# Side-chain requirements of a nanobody against a phage transcriptional protein

A helical tryptophan, lying between a neighbouring helix and a loop near the chain's end, marked the site studied on the target, a phage transcriptional protein from Gammaproteobacteria.

Target sequence: MTAQPTQINLLNHHAAKRLRQLREQMALSRPKFADLLGIPPTTIKNYELGYREIGGGLFLLIANHPDLKQHIDWLLTGQAPSQIAEA

Starting nanobody (VHH) sequence: QVQLVESGGGLVQAGGSLRLSCAASGFKYGPFIMAWFRRAPGKEREFVAAIRLLFDTTYYADSVKGRFTISRDHAKNTVSLQMNSLRPEDTAVYYCAAADKMITYVPRPEKYDYWGQGTRVTVSA

Structure prediction before any mutation:
């Protein structure tokens, strides 16, 4: 017997997949990614594997990190940048 | 340190096909987008195709849509451009370009910080 996932559970599932994609595209192990963010590697593992809902603190760390902040909108929404001319 | 190496250029008859490859190395974090541009003699550099590496989202110039396909190898930072139904006006030097930051307007060459040396494609009538 299985409960239906809530919308938050589905959004978290997709965000967890995007988190892993970002780390892998950056060619970082979980320990190195965790070190970059200043958090335990087990926290990264639990978020990526869905053992734990991603805490808001992770998003705050990413949004305020000079090498990671460009990815925060995609991590939260899954939306690719639109092709709009920049000023 | 960062290197983009193109391969696969050559001479082909109109209607033929070629496959270009670009291998990227030396990025600290990334790349996040890779693109192909081309320059025909006496013309400005023209956008051909791009792929966003986190999303696998592809972009094409109107002149190549339906004929060219950009793809990437997920295990490596390598992209390919499959060029089918080639025409003499496709004759150009083809350049691989990349960025390790987000680019919101993909066809603008000034937004790409890293460039290869180019590979020549000649399409004979």
């Amino acid at each position: 017997m299985t409960a239906q996932p809530t919308q938050i559970n589905l959004l978290n599932h997709h965000a967890a997949k995007r988190l892993r994609q970002l780390r892998e595209q950056m060619a970082l192990s979980r320990p190195k990614f965790a070190d970059l963010l200043g958090i335990p590697p087990t926290t990264i593992k639990n978020y990526e594997l869905g053992y734990r809902e991603i805490g808001g603190g992770l998003f705050l760390l990413i949004a305020n990190h000079p090498d990671l902040k460009q990815h925060i909108d995609w991590l939260l929404t899954g939306q690719a940048p639109s092709q709009i001319a920049e000023a | 340190q960062v290197q983009l190496v193109e391969s696969g250029g050559g001479l082909v008859q109109a209607g033929g096909s070629l496959r270009l490859s670009c291998a990227a190395s030396g990025f600290k974090y990334g790349p996040f987008i890779m693109a192909w541009f081309r320059r025909a003699p006496g013309k400005e550099r023209e956008f051909v195709a791009a792929i966003r590496l986190l999303f696998d989202t592809t972009y094409y110039a109107d002149s190549v849509k339906g004929r060219f396909t950009i793809s990437r190898d997920h295990a490596k930072n390598t992209v390919s451009l499959q060029m089918n139904s080639l025409r003499p006006e496709d004759t150009a030097v083809y350049y691989c370009a990349a960025a390790d930051k987000m680019i919101t307007y993909v066809p603008r060459p000034e937004k790409y910080d890293y460039w290869g040396q180019g590979t020549r494609v000649t399409v004979s009538a």

All structures and binding outcomes were computed predictions, and none was measured. Residues were numbered sequentially along each chain, and each trial was compared with the best design so far, called the working design.

Initially, the binder's CDR1 lay around target Gln25 and Met26, CDR2 reached the tryptophan, Trp74, and CDR3 met Gln70 and the loop from Pro81 to Ala85.

## CDR2 beside the Gln25 helix

Carrying L53E, the binder was predicted to attach far less firmly. Its Leu53 had only grazed target Gln25, yet the variant could not be placed reliably. So light a contact did not explain the loss, although a charge may have been poorly tolerated there.

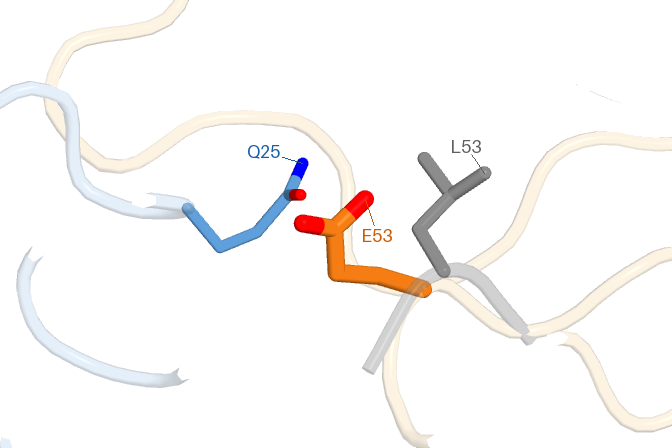
L53E overlaid on the earlier pose near target Gln25, with the old side chain gray, the new orange and target residues blue. Throughout, dashed lines are the polar contacts of just the one model drawn; a bond that most other predictions lack is treated as absent in the text.

For L53H with Y105I, the computed outcome was strongly negative for binding. Binder Tyr105 had lain along target Gln83, Ile84 and Ala85, a surface that isoleucine might cover poorly. No dependable complex emerged, and either replacement could have been responsible.

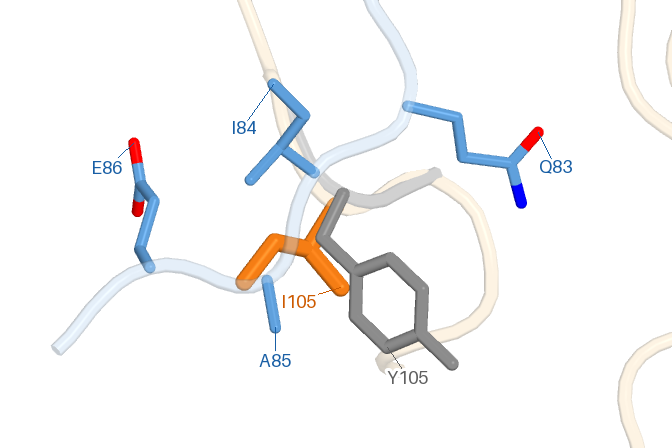
Y105I overlaid on the earlier pose beside target Gln83 to Glu86.

The binder carrying L54F and P107S greatly underperformed the working design in predicted binding. Its Leu54 had nestled among target Leu22, Gln25 and Trp74, while Pro107 rested on Gln83. Phenylalanine may have crowded that niche, or serine loosened CDR3, but the variant's placement was too uncertain to tell.

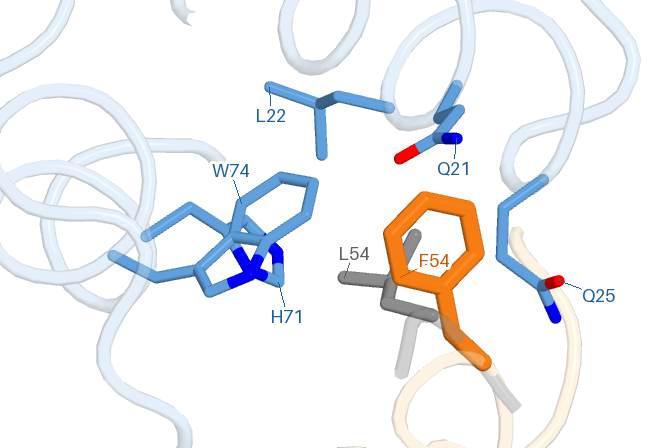
L54F among target Leu22, Gln25 and Trp74.

The R52K and L53G variant showed sharply reduced binding in the model. Binder Arg52 had leaned on target Pro81, and no trustworthy arrangement was found afterwards. Lysine preserved the charge, whereas glycine removed a side chain and may have made CDR2 too flexible.

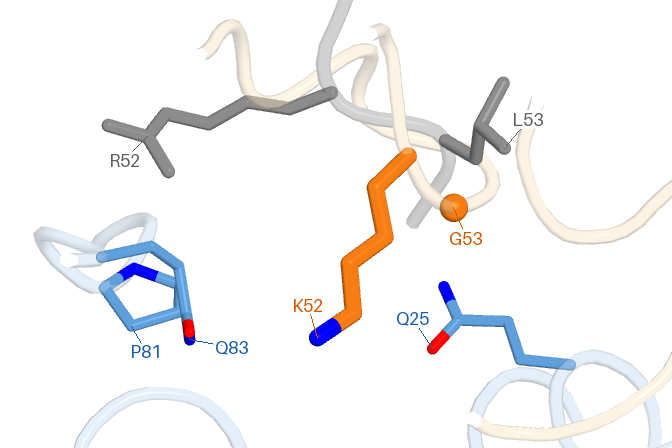
R52K and L53G with target Gln25, Pro81 and Gln83.

With L53T and L54F, the binder was expected to hold much less firmly. It found no convincing position on the target. A β-branched residue near target Gln25 and a bulky ring near Trp74 could each have disturbed the fit, and the starting sequence remained the working design.

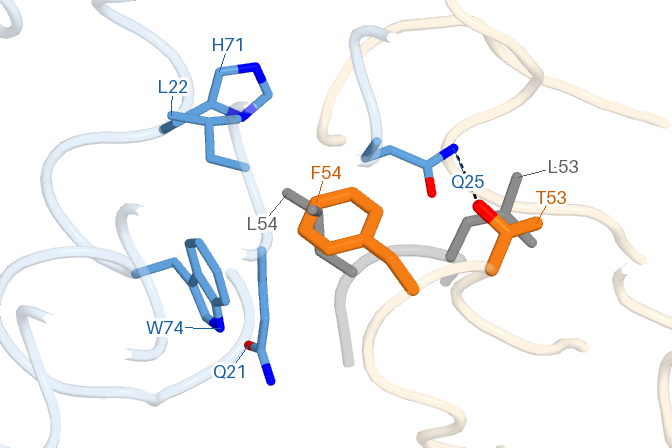
L53T and L54F near target Leu22, Gln25 and Trp74.

## Trp74, the terminal loop and the Met26 patch

The computed effect of F55D with Y105R was positive for binding, and both were carried forward. Binder Phe55 had packed against target Trp74, Ala80 and Pro81, whereas Asp55 hydrogen-bonded to Trp74, whose indole NH suits a carboxylate. Binder Arg105 retained contact with target Ile84 and formed a salt bridge with Glu86.

Elsewhere, binder Leu53 settled against target Gln25, Tyr59 bonded to the backbone of Pro81, and Thr104 packed against that proline. Neither replacement could be credited alone.

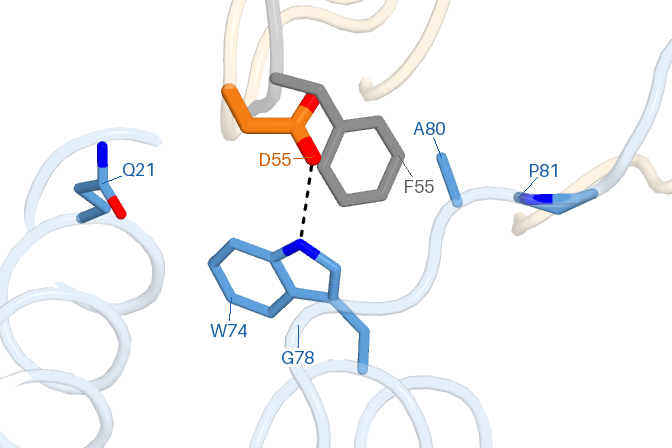
F55D beside target Trp74, Ala80 and Pro81.

Bearing Y29E and Y59W, the binder fell far short of the new working design in predicted binding. Its Tyr29 had covered target Met26, Leu28 and Asp67, and its Tyr59 had engaged Pro81 and Gln83. No reliable complex remained. Glutamate plausibly suited a partly hydrophobic, partly acidic patch badly, although tryptophan's bulk may also have mattered.

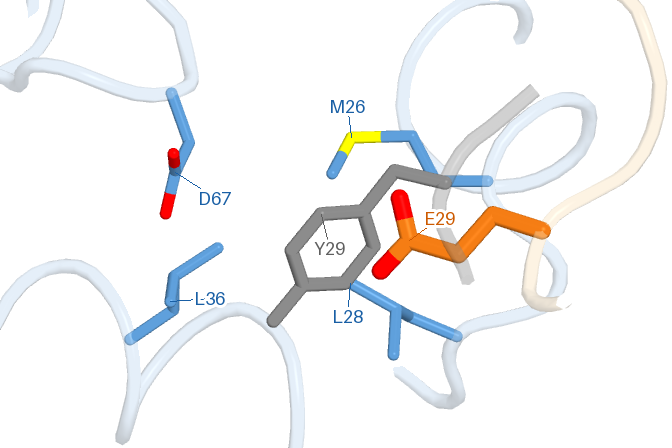
Y29E facing target Met26, Leu28 and Asp67.

The R52S and R105Y variant showed improved predicted binding and became the working design. Binder Ser52 gave up arginine's contact with target Pro81 and had no lasting partner, while the restored Tyr105 lay against Ile84 and Ala85 without the salt bridge.

Binder Val106 took over from Thr104 against target Pro81, and both formed main-chain hydrogen bonds with the backbone of Ser82. The smaller serine may have made room for this strand-like pairing, although this trial did not separate the replacements.

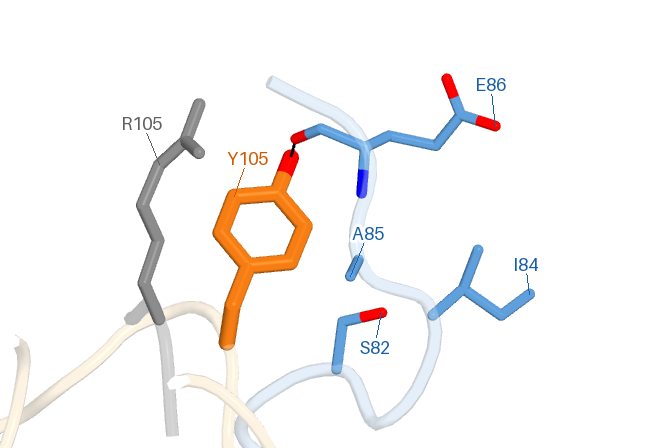
R105Y alongside target Ser82, Ile84, Ala85 and Glu86.

Carrying Y29S and K101A, the binder was predicted to attach far more weakly. Its Lys101 had merely brushed target Gln70, so losing the Tyr29 ring from Met26 and Leu28 seemed the likelier cause. The variant gave no credible structure against which to check this.

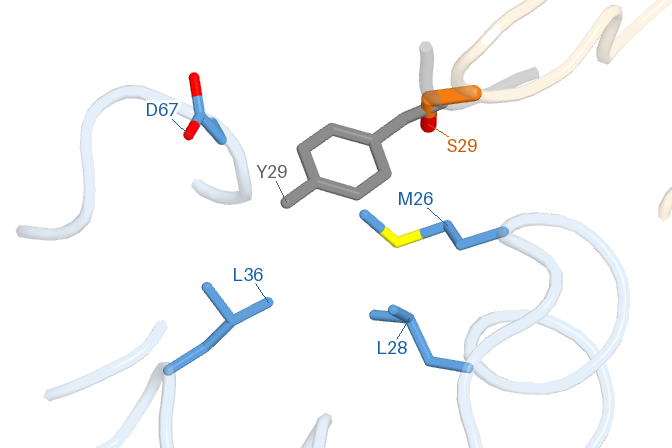
Y29S near target Met26, Leu28 and Asp67.

For D55E, the computed outcome was negative for binding. In the working design of that stage, binder Asp55 only skimmed target Gln21 and Trp74, whereas Glu55 both packed against Trp74 and hydrogen-bonded to it. The contacts therefore did not explain the decline, though the longer side chain may have cost more to immobilise.

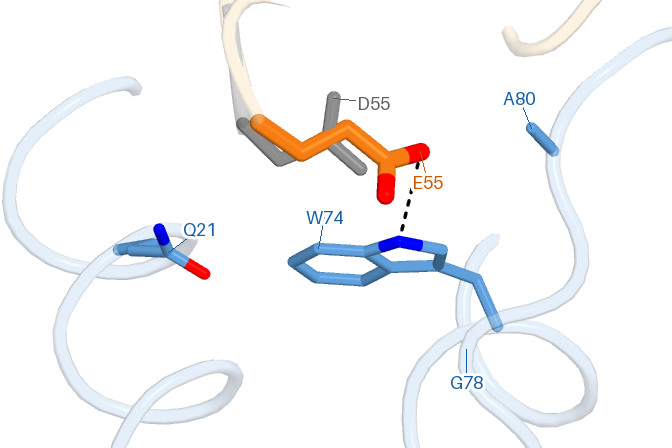
D55E beside target Gln21 and Trp74.

The binder with L54Q and P107T performed far below the working design in modelled binding. Its position on the target became uncertain. Glutamine put a polar amide where leucine had met target Leu22 and Trp74, and threonine removed the rigid ring beside Gln83, so either could have been costly.

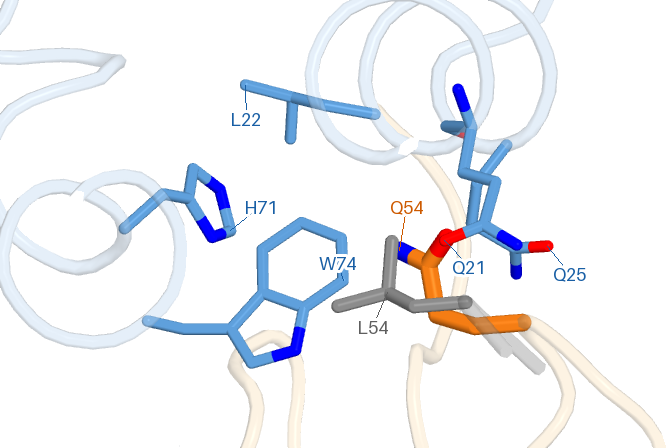
L54Q among target Leu22, Gln25 and Trp74.

## Around Gln70 and Pro81

The M102T variant showed stronger predicted binding and was carried forward. Binder Met102 had packed against target Gln70, His71 and Trp74. Threonine surrendered that packing but kept the main-chain hydrogen bond to Gln70 and added bonds to that residue's backbone and side chain. A short hydroxyl-bearing residue apparently suited this polar spot better than a flexible hydrophobic one.

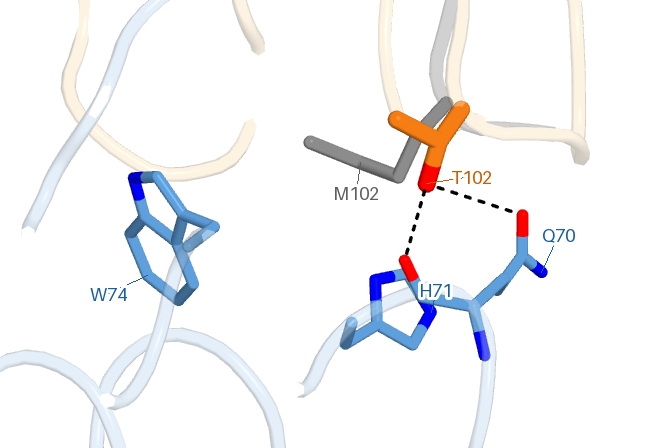
M102T with target Gln70, His71 and Trp74.

With S52R, the binder was expected to attach less firmly. The returning arginine lay against target Ala80 and Pro81, while binder Tyr59 lost its packing on Pro81, suggesting competition for the same surface. This isolated reversal supported a role for serine in the earlier paired gain, and Ser52 was retained.

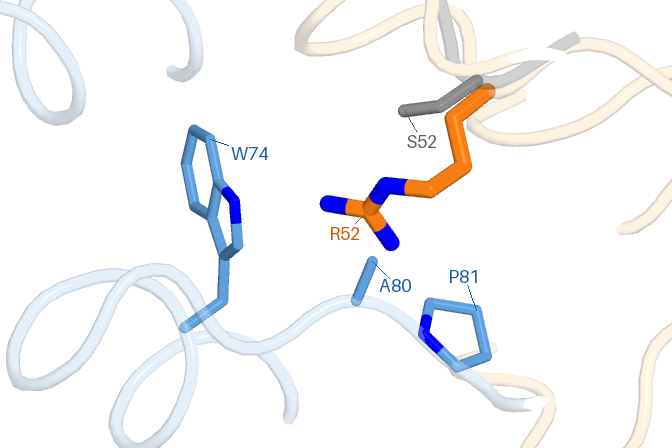
S52R near target Trp74, Ala80 and Pro81.

## CDR1 and CDR2 around Gln25

The computed result of L53T with L54Q was heavily unfavourable for binding. Both binder leucines had packed against target Gln25, with Leu54 also reaching Leu22 and Trp74. The polar pair yielded no well-defined complex, consistent with a need for nonpolar surface here.

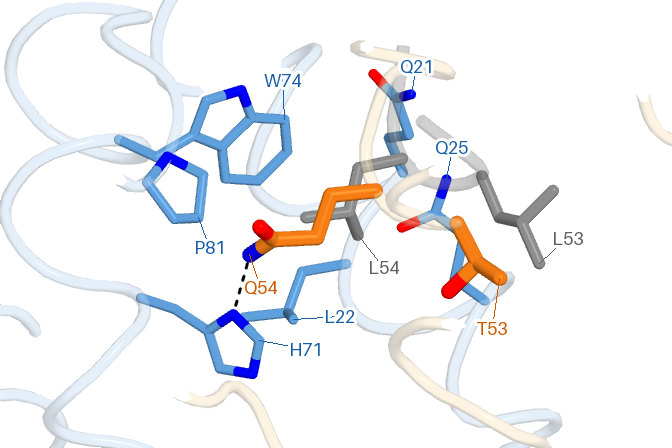
L53T and L54Q facing target Leu22, Gln25 and Trp74.

The binder carrying L53H and D55S trailed the working design by a wide margin in predicted binding. Its His53 still lay against target Gln25, but Ser55 scarcely reached Trp74 and Ala80 and lacked aspartate's hydrogen bond. Framework Asn77 also lost its bond to Gln25, so both sides of the CDR2 contact may have suffered.

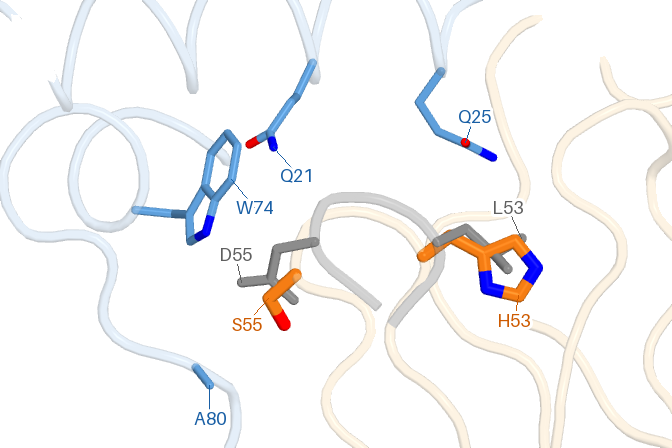
L53H and D55S with target Gln25, Trp74 and Ala80.

The Y29M and L54Q variant showed greatly reduced binding in the model. It could not be positioned with confidence. Methionine, though hydrophobic, lacked the flat ring that had covered target Met26 and Leu28, but its effect could not be separated from that of L54Q, already present in other large losses.

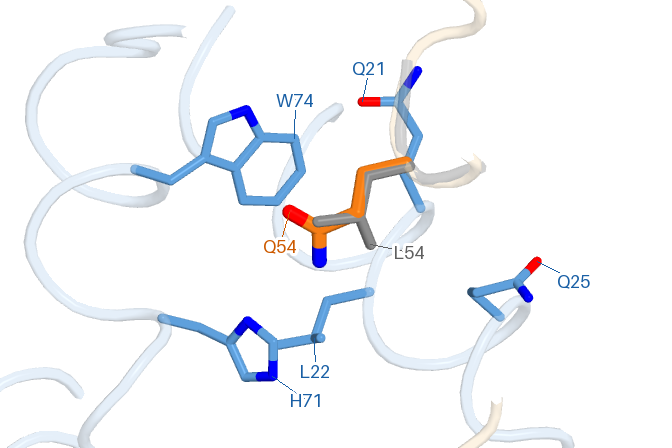
L54Q overlaid on the earlier pose near target Leu22, Gln25 and Trp74.

Carrying P31L, the binder was predicted to hold far less firmly. Its Leu31 preserved the backbone hydrogen bond to target Gln25, while binder Lys28 gained a salt bridge with Asp67 and Phe32 reached Leu22. In CDR2, however, Leu53 parted from target Gln25, Leu54 left Leu22, and Asp55 lost its bond to Trp74. Proline's rigidity probably helped both loops to engage together.

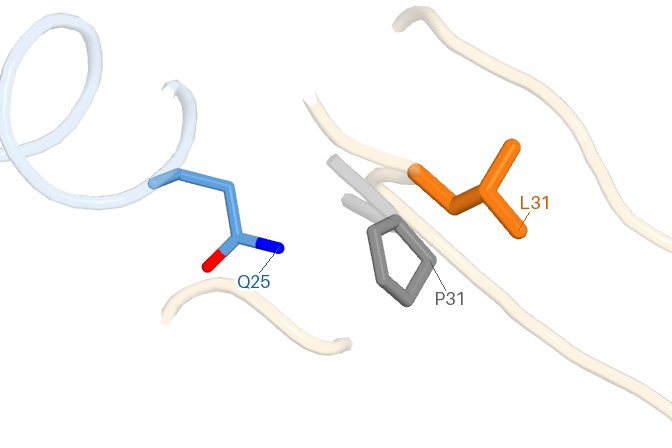
P31L beside target Gln25.

## The interface as a whole

The best design carried R52S, F55D and M102T, with tyrosine restored at position 105, and was predicted to bind far better than the start.

Final sequence: QVQLVESGGGLVQAGGSLRLSCAASGFKYGPFIMAWFRRAPGKEREFVAAISLLDDTTYYADSVKGRFTISRDHAKNTVSLQMNSLRPEDTAVYYCAAADKTITYVPRPEKYDYWGQGTRVTVSA

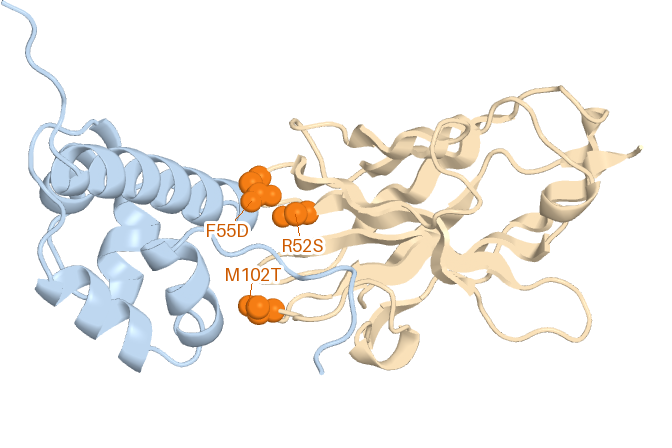
The final complex, with the target pale blue, the binder pale orange and side chains differing from the start as orange spheres.

The predictions favoured a binder that surrounded target Gln25, using Pro31, Phe32, Leu53 and Leu54 together with hydrogen bonds from framework Arg72 and Asn77. They also favoured tyrosine at binder position 29 over the Met26 patch and leucine at 54 between target Leu22 and Trp74, although these positions were changed only alongside others.

Short polar side chains were preferred elsewhere on the binder: aspartate at 55 for target Trp74, threonine at 102 for Gln70, and serine at 52 near Pro81. The target's terminal loop was held by binder Tyr59, Tyr105 and Pro107 and by the backbones of Thr104 and Val106.

The predictions argued against polar residues or glycine at 53, a ring or amide at 54, longer side chains at 52 and 55, and removal of Tyr29 or Pro31. New contacts were no guarantee of better predicted binding, particularly when they came at the expense of neighbouring ones.